Engineer: The target is a helix-turn-helix domain protein from Planctomycetia, and the binder is a nanobody.

Target sequence: MAEAISVPLQHGTIDCISRTEAAKRLGISVRTLDRRTVPHGPIRPIRFGRRVLFPIAELDRYVVGELAASTDGGKR
Starting nanobody: QVQLQESGGGLVQAGGSLRLSCAASGTLIRLEYMGWYRQAPGKEREFVATILPGGTTGYADSVKGRFTISRDNAKNTVYLQMNSLKPEDTAVYYCAVIDLRRRKPGYWGQGTQVTVSS

Here is the predicted structure of the unmutated complex.
């Protein structure tokens, strides 16, 4: 069960989770998450105070993008 | 142990609509990451739509604005509403449970045929 943190934005809030919870959400290791996070990859966390947090919407956008790019016959 | 059963396919005229259903069952049912793929004759299976736990949806560019994915958690069922159908939408449509570690489907249904005539 992920512990979401509502981070205030100029126009509302955004629900975020920790790096560890983001990795769990994606079913990958924290090391793999780091490799897929800016600047090494496409996932874009935010800073909130001293924390690096992952918006749930950003993680979902990443998943959708990966699924849209994949094909069943495109295994490398 | 996941079982997926698609229904709702058939023959329809161009411009028509169909609604596909995918009922999921099994010991470890998770509807969090389900989607639809399709395969036309002589082509590779391609992504159509997905729905994620928070309700975020995603669509292939070729179907955006025409297809809508939705979920009924009480029935463990995912739907694909297909409007403004075109002959190029003709394909076998497959429901899938998405394996996020591999970023592709882990389990497939048997498929339902959709045929769109001119």
């Amino acid at each position: 069960m992920a512990e979401a943190i509502s981070v205030p934005l100029q126009h509302g809030t955004i629900d975020c989770i920790s790096r560890t919870e983001a990795a769990k959400r994606l079913g990958i290791s924290v090391r793999t998450l780091d490799r897929r996070t800016v600047p090494h990859g496409p996932i874009r966390p935010i800073r909130f105070g001293r924390r690096v947090l992952f918006p749930i919407a950003e993680l979902d956008r990443y998943v959708v993008g990966e699924l849209a790019a994949s094909t069943d016959g495109g295994k490398r | 142990q996941v079982q997926l059963q698609e229904s709702g396919g058939g023959l329809v005229q161009a411009g028509g609509s169909l609604r596909l259903s995918c009922a999921a069952s099994g010991t470890l049912i998770r509807l969090e990451y389900m989607g639809w793929y399709r395969q036309a004759p002589g082509k590779e299976r391609e992504f159509v739509a997905t729905i994620l736990p928070g309700g975020t949806t995603g669509y292939a560019d070729s179907v955006k604005g025409r297809f809508t994915i939705s979920r009924d958690n009480a029935k463990n069922t995912v739907y694909l509403q297909m409007n403004s159908l075109k002959p190029e939408d003709t394909a076998v449509y497959y429901c899938a449970v998405i394996d996020l570690r591999r970023r592709k489907p882990g389990y497939w249904g048997q498929g339902t045929q959709v045929t769109v005539s001119s």

Analyst: Every structure and every verdict on binding here is computed, and no laboratory measurement stands behind any of them.

Engineer: Round one makes three substitutions, numbered sequentially along the nanobody chain: T50M in CDR2, with L100E and R101T in CDR3. What happens?

Analyst: Together they are predicted to impair binding, so the starting design stays the best design so far. The model settles on no reliable pose before or after, so contacts can't explain the result. One possible factor is that L100E and R101T remove a greasy side chain and a positive charge, but the three changes can't be separated.

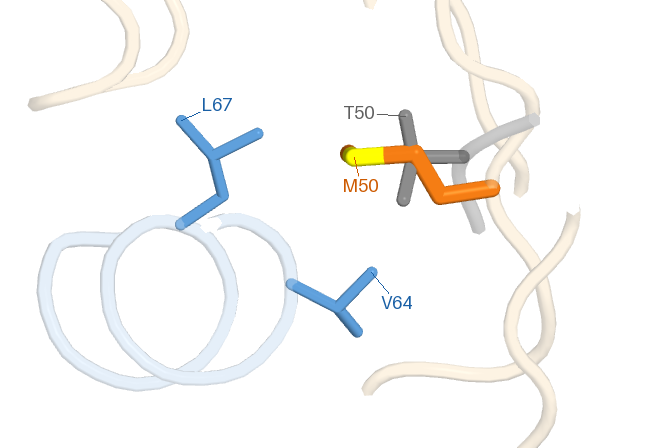
Close-up of T50M near the target's V64 and L67, with the old side chain in gray, the new one in orange and the target's residues in blue. In every panel, a dashed line is a polar contact in that particular model; the text goes by what most predictions agree on, which may be fewer bonds.

Engineer: Next is G54A in CDR2, which adds a single methyl group. Does it matter?

Analyst: Predicted binding is about the same, and G54 stays. A54 makes no steady contact with the target in the model, which fits a change that small having little effect.

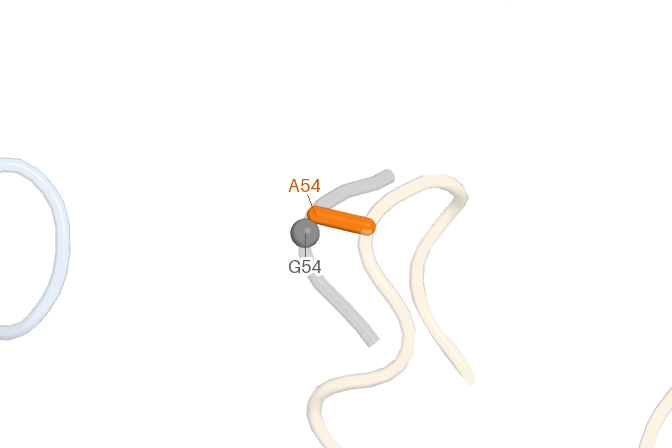
Close-up of G54A, with no target residue close enough to be drawn.

Engineer: Then L52Q, also in CDR2, swaps a greasy side chain for a polar one of similar length.

Analyst: This one is predicted to diminish binding, and L52 is kept. There is no dependable pose for either version, so the reason has to come from general chemistry: glutamine gives up the hydrophobic surface that leucine could bury.

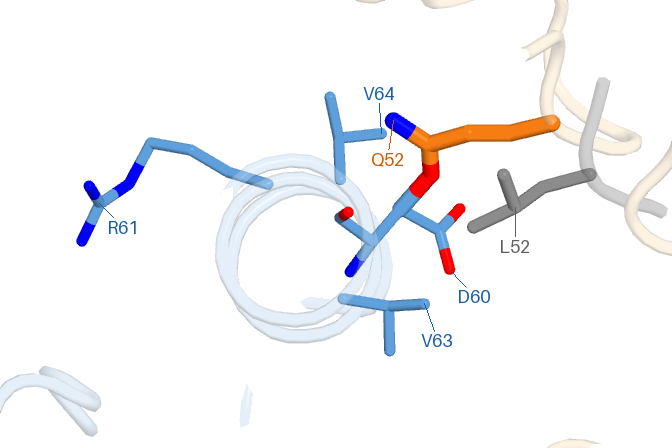
Close-up of L52Q, with the target's D60, R61, V63 and V64.

Engineer: What about its neighbor, P53L? That trades a rigid ring for a flexible aliphatic chain.

Analyst: No real change in binding is predicted, so P53 remains. Again the model offers no trustworthy pose, and the contacts can't say why the two come out level.

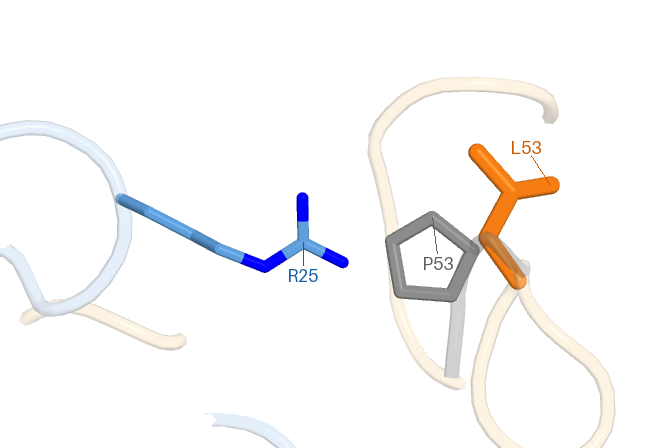
Close-up of P53L, with the target's R25.

Engineer: Moving to CDR1, L31N replaces a hydrophobic residue with a polar one.

Analyst: With N31 the nanobody is predicted to bind better, and the substitution is carried forward. N31 itself has no steady contact with the target, so the gain isn't explained by anything it touches. Perhaps a polar side chain simply suits an exposed spot better than leucine does.

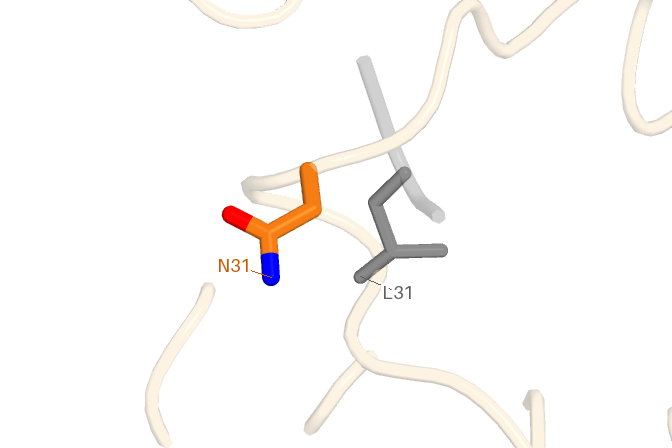
Close-up of L31N, with no target residue close enough to be drawn.

Engineer: Three more CDR1 substitutions go onto that design at once: I29D, R30S and Y33F.

Analyst: The set is predicted to improve binding, and all three join the best design so far. Residues 29 and 30 make no steady contact before or after. At 33, tyrosine sits against the target's V63, while phenylalanine sits against L67. Elsewhere, E44 now meets T71, L100 meets R25 and R101 meets L26, while L52 loses V64. Losing tyrosine's hydroxyl may suit the greasy L67, but no single change can claim the credit.

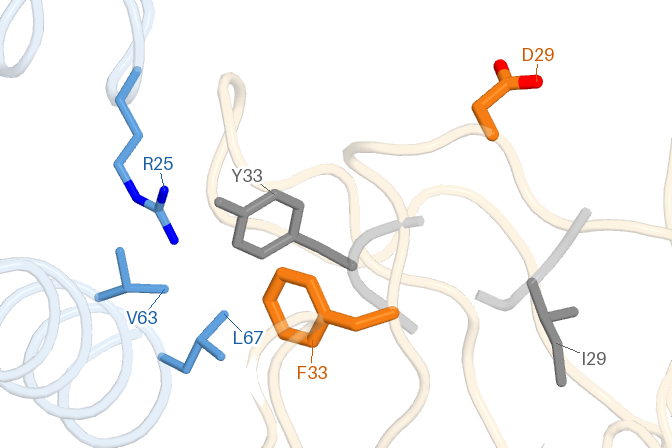
Close-up of Y33F and I29D, with the target's R25, V63 and L67.

Engineer: Now T56I in CDR2 comes with R101A and R103L in CDR3. Two positive charges go, and one polar residue turns greasy.

Analyst: Binding is predicted to be much worse, so none of the three is kept. T56 hydrogen-bonds to the target's D60 and rests against it; I56 keeps only the packing. R101 packs against L26 and G27, whereas A101 makes only slight contact there. R103 forms a salt bridge with E66 and hydrogen-bonds to the backbone of L26, though it also sits near the like-charged R36. L103 retains just the packing on V63. The lost polar and charged contacts probably contribute, in shares this round can't divide.

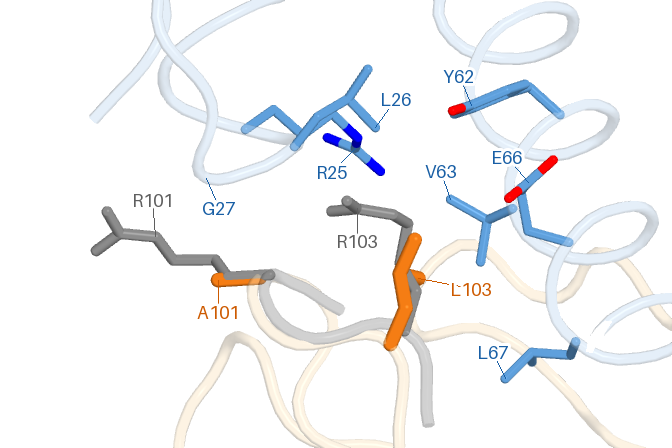
Close-up of R103L and R101A, with the target's R25, L26, G27, Y62, V63, E66 and L67.

Engineer: The next trio is T50D in CDR2, with I98V and R101Y in CDR3.

Analyst: A large loss of binding is predicted, and the best design so far is unchanged. Before, T50 lightly meets the target's V64 and L67, I98 packs on L67, and R101 lies against L26 and G27. Afterward the model finds no reliable pose at all. A charged aspartate beside those hydrophobic residues is a plausible culprit, though the other two changes could share the blame.

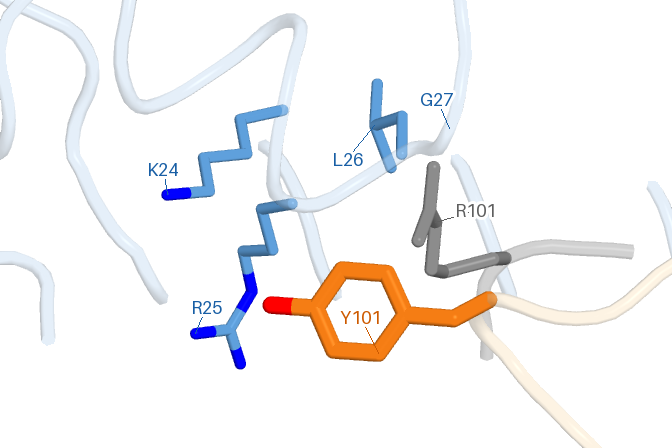
Close-up of R101Y, the variant laid onto the earlier design's pose, with the target's K24, R25, L26 and G27.

Engineer: How about F33H in CDR1 with L100T and R103M in CDR3?

Analyst: That combination is predicted to impair binding severely, and it is dropped. F33 packs on the target's L67, but H33 only grazes it. L100 covers R25 and V63; T100 keeps V63 alone. M103 packs on Y62, V63 and E66 but can't form arginine's salt bridge with E66. E44 also loses T71. Less hydrophobic surface at 33 and 100 may be part of the cause.

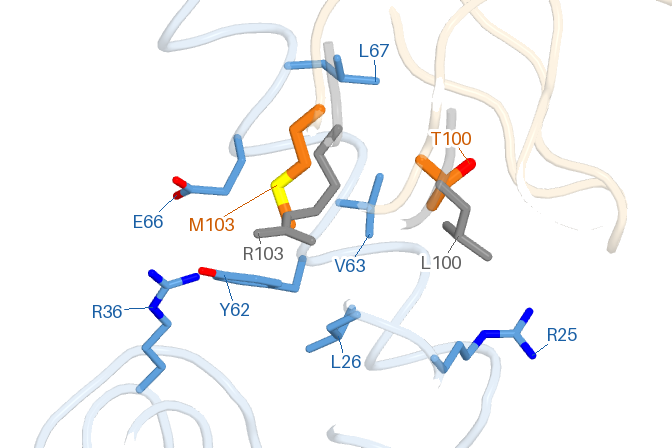
Close-up of R103M and L100T, with the target's R25, L26, R36, Y62, V63, E66 and L67.

Engineer: K104R in CDR3 keeps the positive charge but changes the shape that carries it.

Analyst: Predicted binding hardly moves, so K104 stays. Lysine has only a loose contact with the target's L67, while arginine reaches R76, packing on it and hydrogen-bonding to its backbone. Putting one positive side chain against another may offset what the new contacts offer.

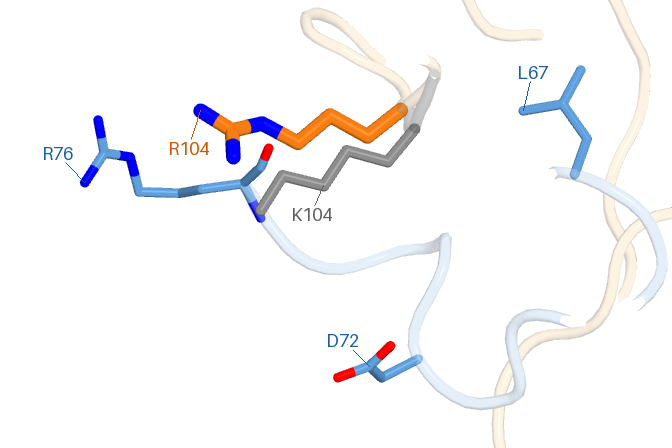
Close-up of K104R, with the target's L67, D72 and R76.

Engineer: G58S puts a small polar side chain in CDR2 where there was none.

Analyst: It is predicted to diminish binding greatly, and G58 is retained. The glycine sits lightly by the target's V64; serine packs on that valine, and E44 loses T71. More contact at 58 is no help here, perhaps because the added group is polar and takes up room beside a hydrophobic residue.

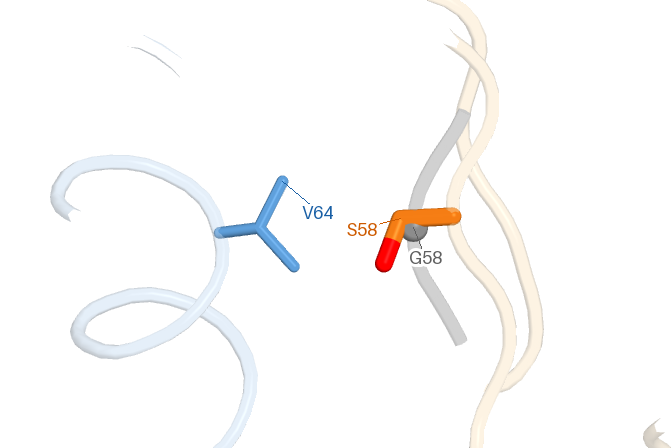
Close-up of G58S, with the target's V64.

Engineer: And T50S alone? It only removes a methyl group.

Analyst: Even so, the nanobody is predicted to bind worse, and T50 stays. Both residues touch the target's V64 and L67 lightly, but with S50 the hydrogen bond from T56 to D60 disappears. Serine's smaller greasy surface may also count against it.

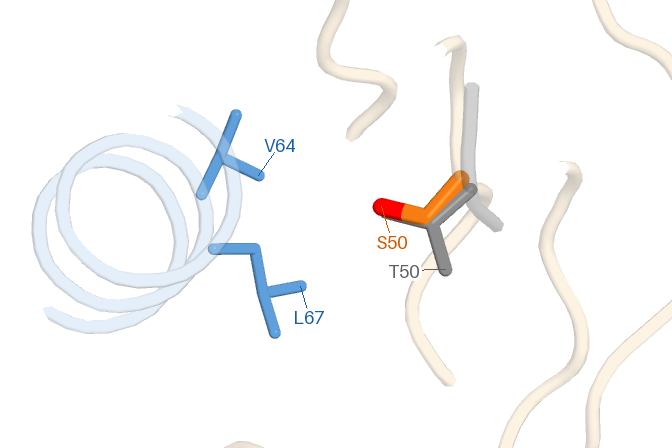
Close-up of T50S, with the target's V64 and L67.

Engineer: Another triple: F33V in CDR1, with R101N and P105Q in CDR3.

Analyst: Binding is predicted to be far worse, so all three are left out. V33 has no steady contact where F33 packed on the target's L67. N101 only skims L26 and G27, and Q105 does no more than brush K75. The whole pose shifts, and the contacts of E44 with T71, L100 with R25 and R103 with V63 all go. Losing the aromatic ring at 33 could be one reason, but the round doesn't isolate it.

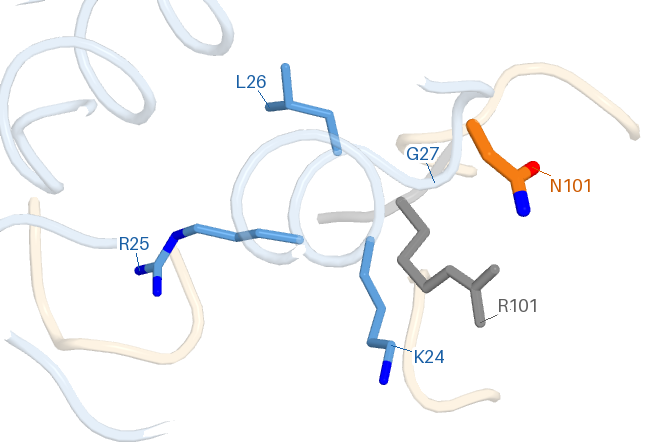
Close-up of R101N, with the target's K24, R25, L26 and G27.

Engineer: R103V by itself swaps a long, charged side chain in CDR3 for a compact, greasy one.

Analyst: It is predicted to boost binding, and V103 is carried forward. The salt bridge with the target's E66 and the hydrogen bond to L26's backbone are gone, yet V103 packs on Y62, V63, E66 and L67. L100 moves from R25 to L26, and the backbone of R101 gains a hydrogen bond to R36. The likely benefit is a hydrophobic fit without arginine's charge close to the like-charged R36.

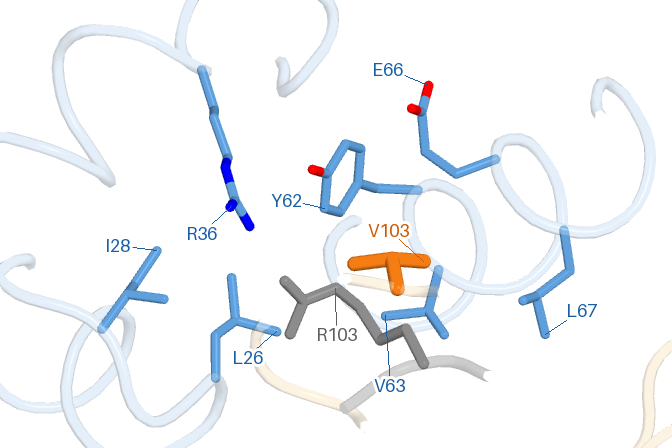
Close-up of R103V, with the target's L26, I28, R36, Y62, V63, E66 and L67.

Engineer: On that design, what does R101A do alone? It trims another arginine in CDR3 down to a methyl group.

Analyst: The nanobody is predicted to bind better still, and A101 is kept. R101 packs on the target's G27 and I28, and alanine gives that up. The hydrogen bond to R36 survives because it comes from the binder's backbone. Removing a positive charge from an arginine-rich neighborhood may outweigh the lost packing.

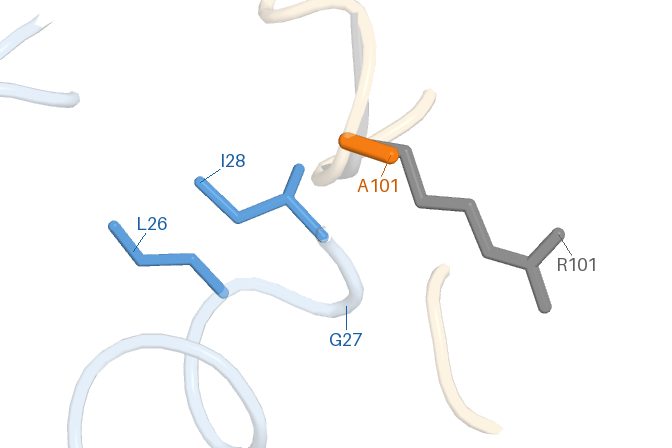
Close-up of R101A, with the target's L26, G27 and I28.

Engineer: Would something bigger fit at 103? V103W puts in a large aromatic.

Analyst: It is predicted to impair binding by a wide margin, and V103 stays. W103 packs on the target's L26, Y62, V63 and E66 and hydrogen-bonds to L26's backbone. Its neighbors pay: T50 loses L67, L100 loses L26 and A101 loses its bond to R36. Tryptophan is probably too bulky for this spot.

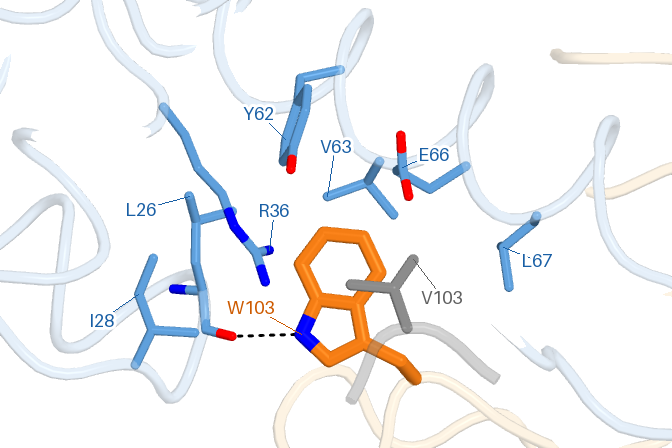
Close-up of V103W, with the target's L26, I28, R36, Y62, V63, E66 and L67.

Engineer: The next round combines T56G and G58V in CDR2 with V103R, which restores the arginine in CDR3.

Analyst: Together they are predicted to diminish binding, and none is adopted. G56 loses T56's hydrogen bond and packing on the target's D60, and V58 packs on D60 and V63. R103 regains its salt bridge with E66 but crowds the like-charged R36. The pose shifts: Y37 and P53 gain contacts, while F33, F47 and L52 lose some. That charge clash may contribute, but the changes can't be untangled.

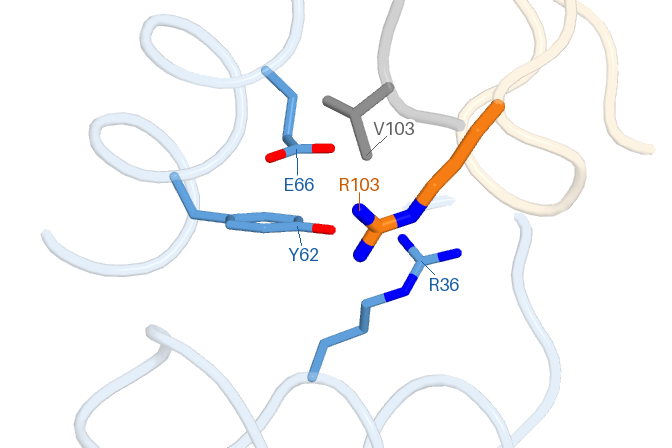
Close-up of V103R, the old binder laid onto the new pose, with the target's R36, Y62 and E66.

Engineer: T50N returns to CDR2 with a polar amide.

Analyst: A steep drop in binding is predicted, so T50 holds its place. T50 packs on the target's L67, whereas with N50 the model no longer finds a dependable pose. The amide is probably too polar for a position facing a leucine.

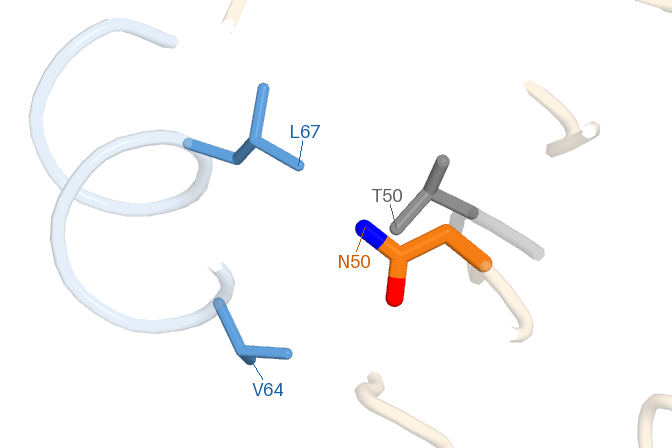
Close-up of T50N, with the target's V64 and L67.

Engineer: Then T50M and T56R together, one greasier and one positively charged, both in CDR2.

Analyst: The pair is predicted to improve binding, and both are carried forward. M50 meets the target's V63 and L67 only lightly. R56 trades threonine's hydrogen bond to D60 for a salt bridge and also packs on I56, although R25 is a like-charged neighbor. P53 gains packing on R25 and a backbone hydrogen bond to it, while F33 loses L67. Opposite charges at R56 and D60 offer the plainest explanation, but neither change was tried alone on this design.

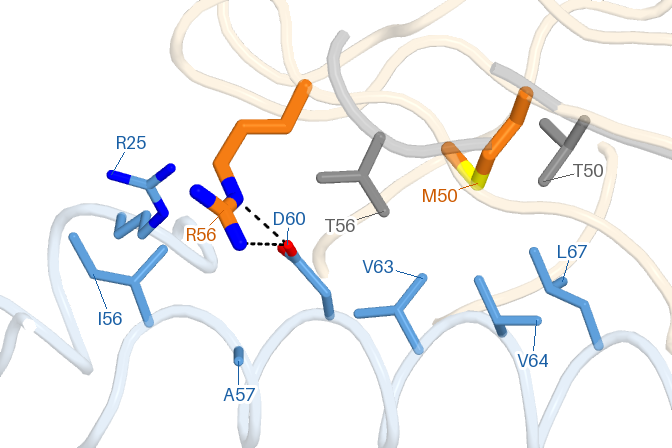
Close-up of T56R and T50M, with the target's R25, I56, A57, D60, V63, V64 and L67.

Engineer: Where does that leave the design?

Analyst: That last pair completes the overall best design, which is predicted to bind far better than the start, through an interface the model is confident in.

Final nanobody: QVQLQESGGGLVQAGGSLRLSCAASGTLDSNEFMGWYRQAPGKEREFVAMILPGGRTGYADSVKGRFTISRDNAKNTVYLQMNSLKPEDTAVYYCAVIDLARVKPGYWGQGTQVTVSS

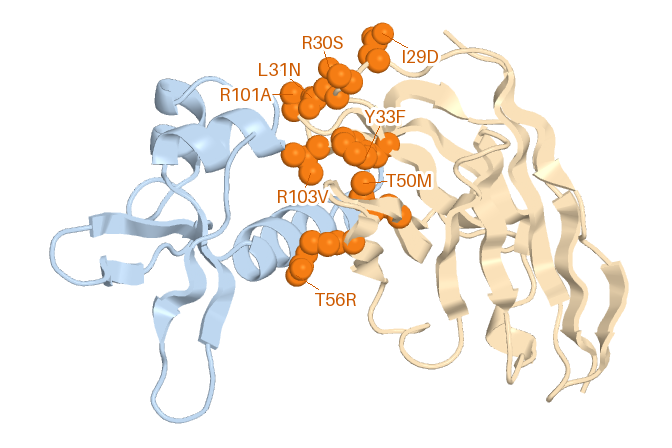
The whole final complex, with the target in pale blue, the binder in pale orange and the side chains that differ from the start as orange spheres.

Engineer: So what does this target want from a binder?

Analyst: The predictions favor a greasy core with a few well-placed polar contacts. In CDR3, I98 packs on the target's L67, L100 on L26 and V63, and V103 on Y62, V63, E66 and L67. Position 103 favors compact valine: tryptophan alone fares far worse, while leucine, methionine and the restored arginine fail only in combinations. At 101, alanine helps once V103 is in place, with its backbone bonded to R36; the same alanine sits in a losing trio earlier, so context matters.

In CDR2, L52 packs on D60 and V63, and glutamine there is unfavorable. Position 50 disfavors serine and asparagine, and methionine does well only alongside T56R. Position 56 appears to suit a positive charge facing D60, with the same doubt about credit. Glycine is the safer choice at 58.

In the framework, F47 covers V64, L67 and A68, and E44 hydrogen-bonds to T71; neither was varied. In CDR1, N31 helps without steady contact, and F33 arrives in a winning set, though it no longer packs on L67 at the end.

What to avoid is polar side chains facing the valines and leucines, excess bulk at 103, and positive charge crowding R36.